# Minibinder design against a FeoA-like domain

A phenylalanine in a loop between two strands is the landmark of this site, with a second phenylalanine beside it and arginines and a lysine nearby. The target is a ferrous iron transporter FeoA-like domain-containing protein from Bacillota, and the binder is a 64-residue minibinder. Structures and binding changes alike are computed for each variant, not measured.

Target sequence: MVELSKLKAGEKGKIVSVFLPEETAFRLRILGFSQGREITLLKRSFFSRTFLVATEDGRVGLRRKTAEKILLSAENGSVSGAE

Starting design: SNPPQADFLSRAGFREEMRGRSKEEIRRGYEFLKEVISEVTISEEMKRELREMLDELFREAMAQ

Computed backbone of the complex, before any changes:
């Protein structure tokens, strides 16, 4: 398991769980952050506070406090090592 | 007030992140956030609102 906040640019993961308040988790699920869905980290800021993420439904900007609560499985998303 | 696609930007979050940062670091963060606003899947109206808020926060931070 890996937190979304720990991915490098270009890396992918499959959503395992979202440890956020129900209201926030629900809104994220509508955007493609539901169990089993693949996401890609497109960019992360120099300070690692902001993460631009692609889902099949669009692009979402997340702060670190949110990204560190989204857990991924690397086994289904194969880590390419791209940076 | 922000849509979930724009969780990355709030007044309090920006102020906390930039506290104690150099002028160069604040400008770098500002430019990165401008890029993110342009790329997220949100309405053009919301992009305008976020850009306005970001510009205000940047001016505030640079005046410190």
């Amino acid at each position: 398991m890996v937190e979304l906040s720990k991915l490098k640019a270009g890396e992918k993961g499959k959503i395992v769980s979202v440890f956020l308040p129900e209201e926030t988790a629900f809104r994220l699920r509508i955007l493609g952050f539901s169990q089993g869905r693949e996401i890609t980290l497109l960019k992360r800021s120099f300070f690692s506070r902001t993460f631009l993420v692609a889902t099949e439904d669009g692009r979402v900007g997340l702060r670190r406090k949110t990204a560190e609560k989204i857990l991924l499985s690397a086994e289904n998303g194969s880590v390419s090592g791209a940076e | 007030s922000n849509p979930p696609q724009a969780d990355f930007l709030s007044r309090a979050g920006f102020r906390e992140e930039m506290r104690g940062r150099s002028k160069e670091e604040i400008r770098r963060g500002y430019e990165f956030l401008k890029e993110v606003i342009s790329e997220v899947t949100i309405s053009e109206e919301m992009k305008r609102e976020l850009r306005e808020m970001l510009d205000e926060l940047f001016r505030e931070a640079m005046a410190q």

That landmark is the target's Phe47. Each variant adds one binder mutation to the working design, the best so far, and is compared with it.

Variant 1. Note on Glu17 to Tyr: predicted binding goes down. In the binder's first helix, Glu17 rests against the target's Phe47 and Arg49. Tyrosine keeps Phe47, hydrogen bonds to its backbone and reaches Ser48, but leaves Arg49. The new contacts may not make up for removing a negative charge beside an arginine.

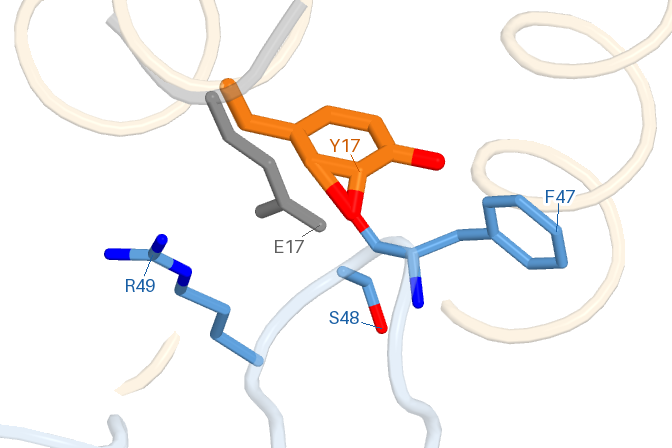
Glu17 to Tyr beside Phe47, Ser48 and Arg49, with the old side chain gray, the new one orange and target residues blue. Only one of the repeated predictions is pictured each time, with dashes for its possible hydrogen bonds; the text goes by what most predictions agree on, which may be fewer bonds.

Variant 2. For binding to the target, Asp7 to Pro is predicted to be harmful. Asp7, in the binder's opening loop, forms a salt bridge with the target's Arg63. Proline has no charge to offer and restricts the backbone, either of which could matter. The variant has no reliable placement on the target.

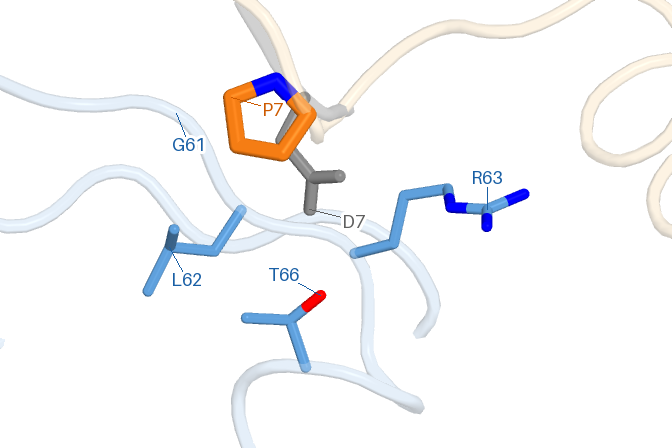
Asp7 to Pro, with the target's Gly61, Leu62, Arg63 and Thr66.

Variant 3. The modelled interface with Asp7 to His is likely worse than that of the working design. Histidine only grazes the target's Arg63, and the salt bridge is gone. Both replacements remove the acid, which suggests that this position suits a negative charge.

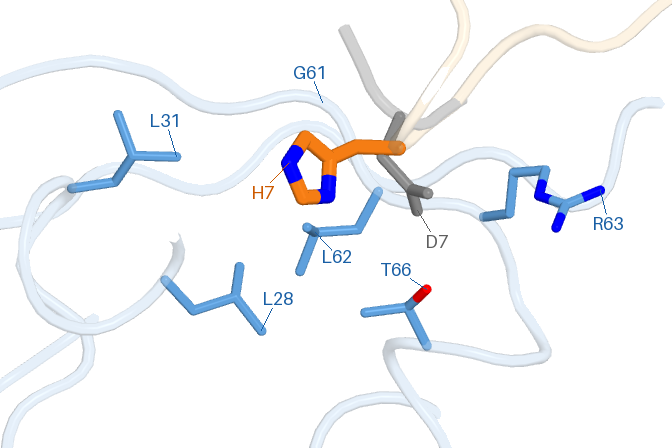
Asp7 to His among target residues including Leu31, Leu62 and Arg63.

Variant 4. Note on Glu39 to Leu: predicted binding goes up. At the end of the binder's second helix, Glu39 forms salt bridges with the target's Lys43 and Arg59 and lies against Leu52. Leucine gives up both bridges and packs against Lys43 and Leu52, while the binder's Asp7 also loses its bridge to Arg63. Nonpolar contact with Leu52 and the long carbon chain of Lys43 seems to be worth more here than charge pairing. Leu39 joins the working design.

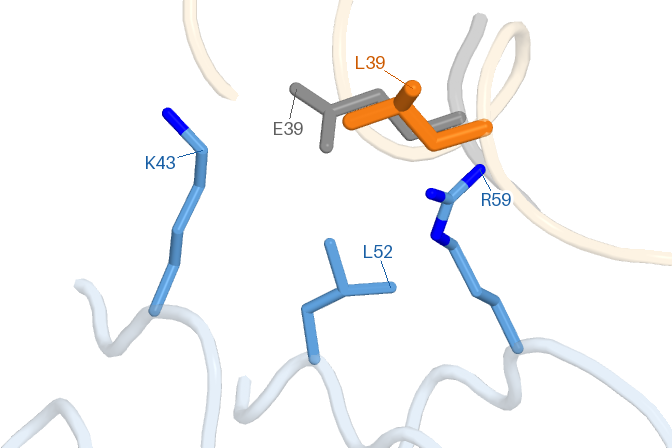
Glu39 to Leu, with the target's Lys43, Leu52 and Arg59.

Variant 5. For binding to the target, Gly29 to Trp is predicted to be detrimental. Gly29, in the second helix, has no lasting contact with the target. Tryptophan reaches the target's Ser45, Phe47 and Arg49, and the bridge from the binder's Asp7 to Arg63 returns. The added contacts do not explain the decline, although a rigid, bulky ring may fit this partly polar loop poorly.

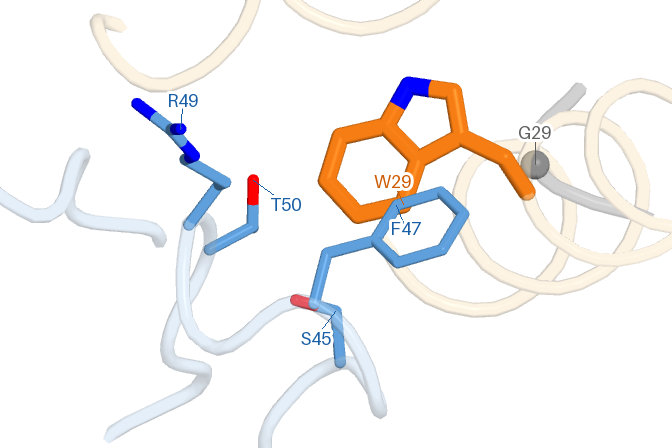
Gly29 to Trp near the target's Ser45, Phe47, Arg49 and Thr50.

Variant 6. The modelled interface with Leu33 to Ile is likely about equal to that of the working design. Leu33, one helical turn beyond Gly29, just brushes the target's Thr50, and isoleucine makes no consistent contact. Little appears to be lost by exchanging these similarly sized side chains. Leu33 stays.

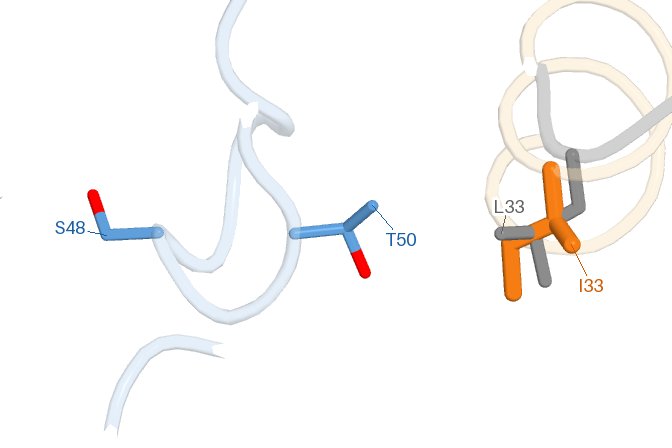
Leu33 to Ile, with the target's Ser48 and Thr50.

Variant 7. Note on Glu17 to Trp: predicted binding goes down sharply. In the working design, Glu17 lies against the target's Arg49. With tryptophan there, the binder finds no dependable position on the target. Like tyrosine, it replaces the acid with a large ring, so lost charge and added bulk are both possible causes.

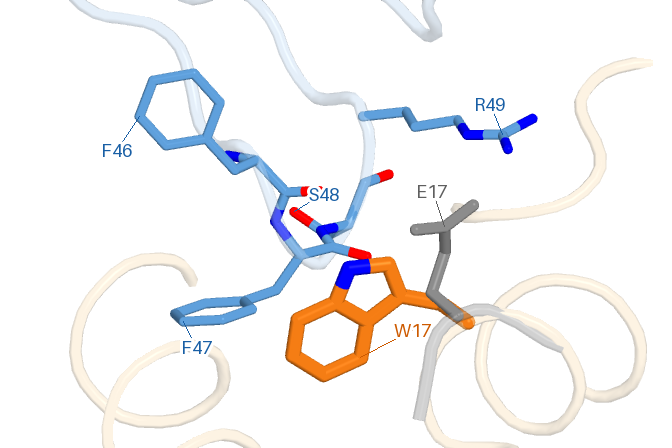
Glu17 to Trp, laid onto the earlier design's pose, by the target's Phe46, Phe47, Ser48 and Arg49.

Variant 8. For binding to the target, Gly29 to Lys is predicted to be highly beneficial. Where glycine makes no stable contact, lysine hydrogen bonds to the target's Ser45 and Thr50. The bridge from the binder's Asp7 to Arg63 also returns, but it does so with tryptophan too, so it is unlikely to explain the gain alone. A slender, flexible chain with a donor at its tip seems to suit these polar residues, even on a positively charged face. Lys29 joins Leu39 in the working design.

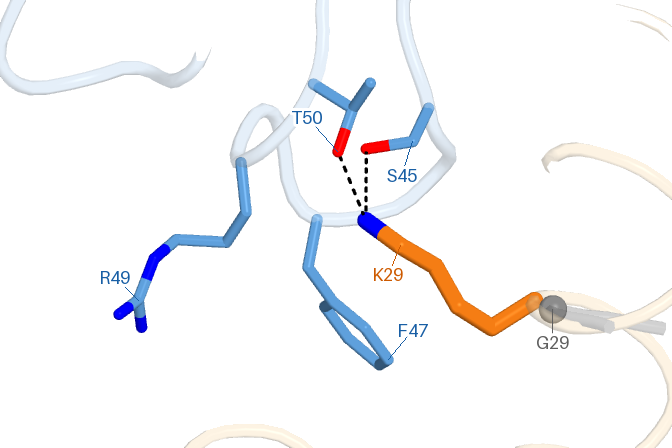
Gly29 to Lys near the target's Ser45, Phe47, Arg49 and Thr50.

Variant 9. The modelled interface with Glu35 to Asn is likely far worse than that of the working design. From the second helix, Glu35 lies along the target's Lys43 and forms a salt bridge with it. Asparagine is shorter and neutral, and the variant's placement is uncertain. With Glu39 already replaced, the mutation removes the last acid paired with Lys43, which may explain the size of the loss.

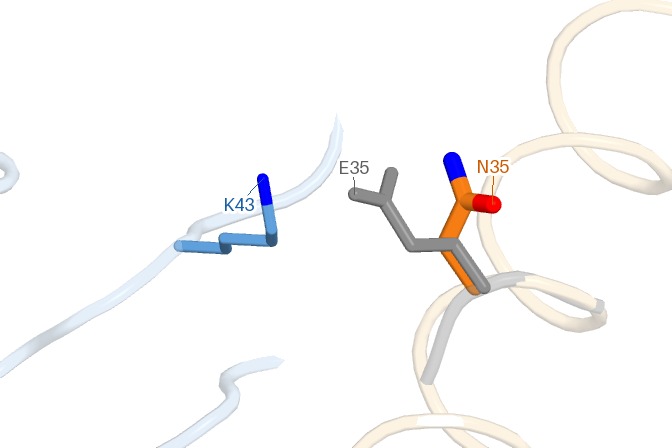
Glu35 to Asn, laid onto the earlier design's pose, with the target's Lys43.

Variant 10. Note on Glu25 to Ser: predicted binding stays about the same. Glu25, early in the second helix, leans on the target's Phe47, which the smaller serine only skims. Neither the charge nor the full contact seems essential. Glu25 stays.

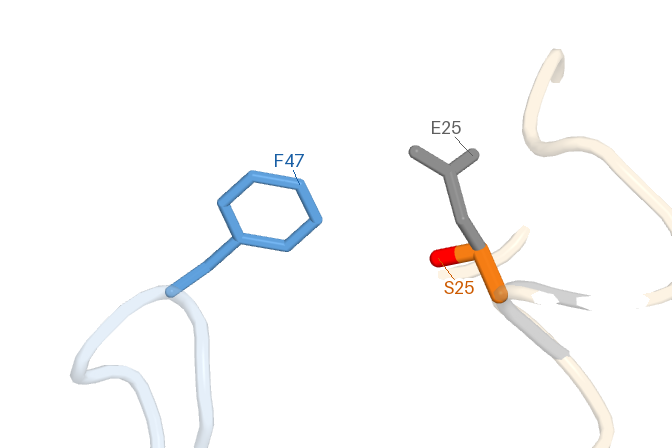
Glu25 to Ser beside the target's Phe47.

Variant 11. For binding to the target, Arg21 to Leu is predicted to be very harmful. Arg21, in the loop between the binder's first two helices, packs against the target's Phe47, and leucine does not sustain that contact. The binder's Lys29 also loses its hydrogen bond to Ser45, and its Val40 leaves Val60. New backbone hydrogen bonds from the binder's Gln5, Asp7 and Phe8 to the target's Gly61 apparently do not compensate.

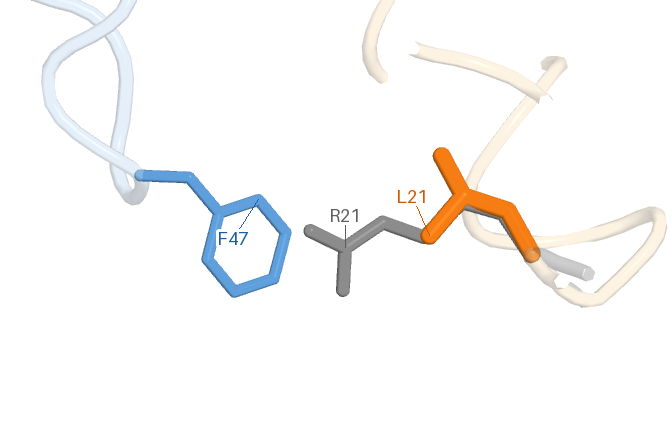
Arg21 to Leu beside the target's Phe47.

Variant 12. The modelled interface with Arg21 to Ile is likely much worse than that of the working design. Isoleucine also fails to hold the target's Phe47. Three other binder contacts go as well: Glu25 with Phe47, Arg28 with Phe46, and Lys29 with Ser45. Arginine's reach and flat, charged tip suit an aromatic ring, and both replacements suggest that it helps seat the binder on this loop.

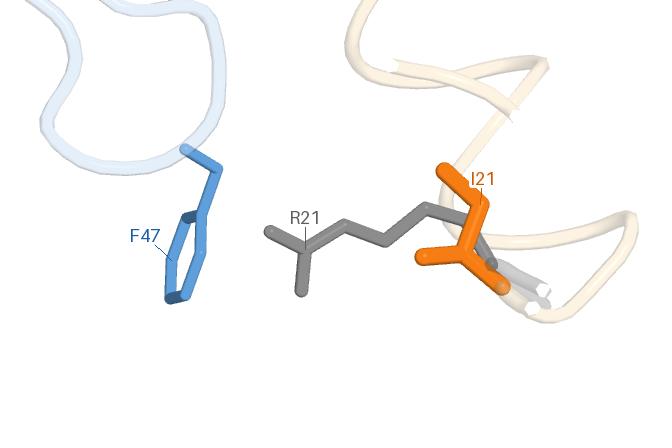
Arg21 to Ile beside the target's Phe47.

Variant 13. Note on Leu33 to Phe: predicted binding goes down steeply. Phenylalanine presses against the target's Thr50, which leucine only brushes, but the binder shifts. Its Lys29 loses the hydrogen bonds to both Ser45 and Thr50, and its Glu25 comes off Phe47. Since isoleucine is tolerated, the likely problem is a ring too large for the space.

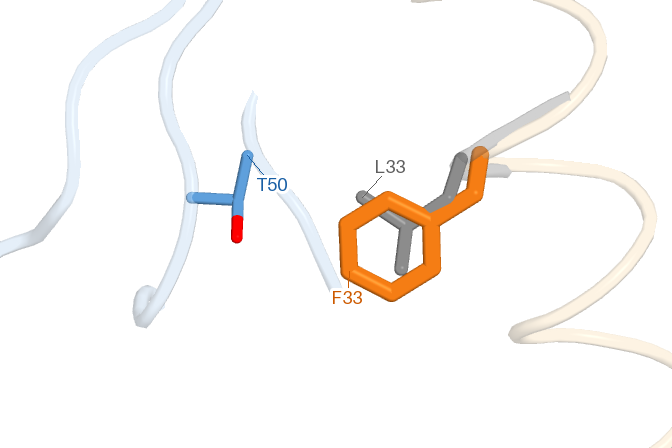
Leu33 to Phe, with the target's Thr50.

Variant 14. For binding to the target, Glu17 to Lys is predicted to be strongly unfavorable. Lysine keeps the contact with the target's Arg49 but brings a positive charge close to both Arg49 and Arg64. Repulsion is the probable cause. All three replacements at this position fare worse than glutamate, consistent with a preference for an acid.

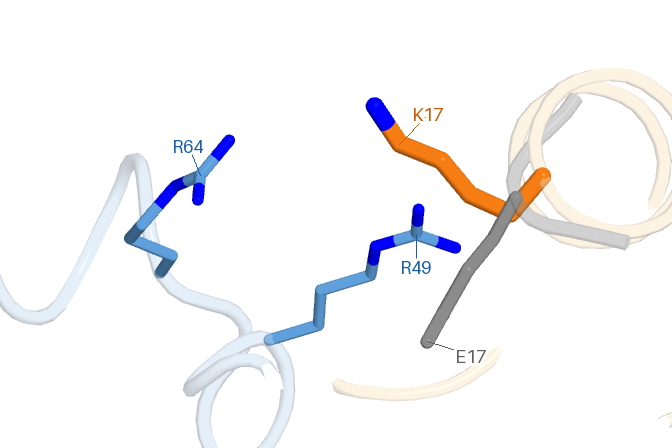
Glu17 to Lys near the target's Arg49 and Arg64.

Variant 15. The modelled interface with Phe8 to Asn is likely far worse than that of the working design. Phe8, in the opening loop, lies on the target's strand at Gly61 and Leu62. Glycine has no side chain, leaving room for a flat ring. The small, polar asparagine presumably cannot cover this patch, and no trustworthy arrangement of the complex emerges.

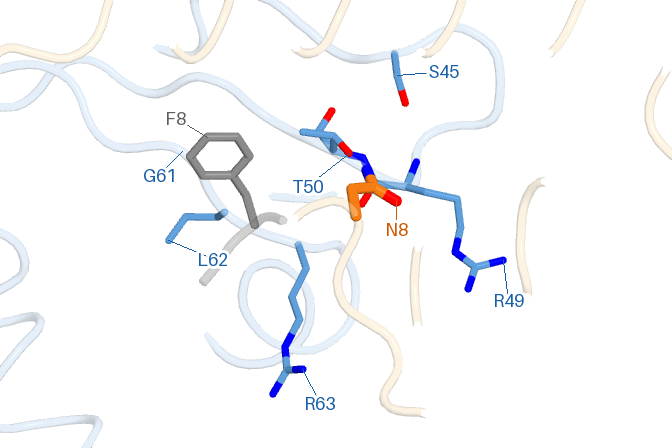
Phe8 to Asn, laid onto the earlier design's pose, among target residues including Thr50, Gly61 and Leu62.

Variant 16. Note on Val36 to Trp: predicted binding goes down sharply. Val36, in the second helix, makes only light contact with the target's Leu52. With tryptophan, the binder's position becomes uncertain, so there are no new contacts to interpret. The large ring may crowd the space between the helix and the target's strands.

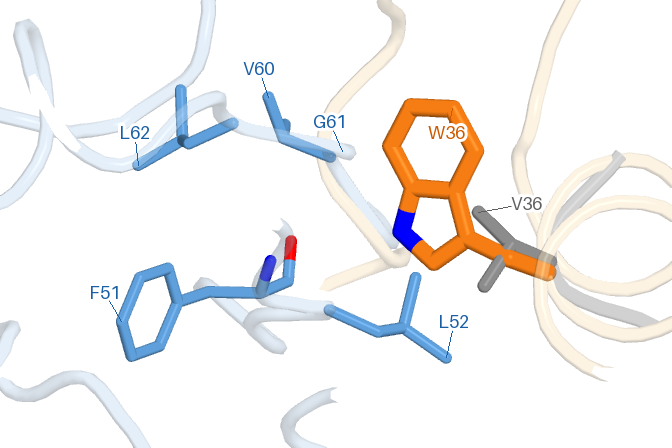
Val36 to Trp, laid onto the earlier design's pose, near the target's Phe51, Leu52, Val60, Gly61 and Leu62.

The best design overall is variant 8, which carries Glu39 to Leu and Gly29 to Lys. It is predicted to bind far better than the starting design, and its interface is modelled with confidence.

Final design: SNPPQADFLSRAGFREEMRGRSKEEIRRKYEFLKEVISLVTISEEMKRELREMLDELFREAMAQ

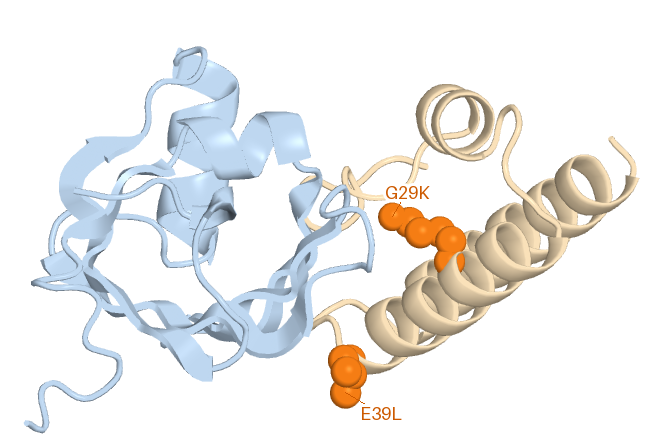
The whole final complex, with the target pale blue, the binder pale orange and the side chains that differ from the start as orange spheres.

At the target's Phe47 loop, the predictions favor the binder's Arg21 against the ring and Lys29 donating hydrogen bonds to Ser45 and Thr50. Along the strands, they favor an aromatic Phe8 over the target's Gly61 and Leu62, and a nonpolar Leu39 against Lys43 and Leu52. Acids are preferred at three other binder positions: Glu35 paired with Lys43, Asp7 paired with Arg63, and Glu17 beside Arg49.

Other contacts in the final model are not tested by mutation. The binder's Phe32 covers the target's Lys43, Arg44, Ser45 and Thr50, and its Thr41 pairs backbone to backbone with Arg59. Its Pro4, Arg28 and Val40 meet Arg27, Phe46 and Val60, respectively.

The predictions tolerate serine at binder position 25 and isoleucine at 33. They disfavor large rings at 17, 29, 33 and 36, branched nonpolar side chains at 21, a small polar one at 8, and a positive charge at 17. They also argue against removing the acids at 7 and 35, although the gain at 39 shows that not every salt bridge on this basic surface is worth keeping.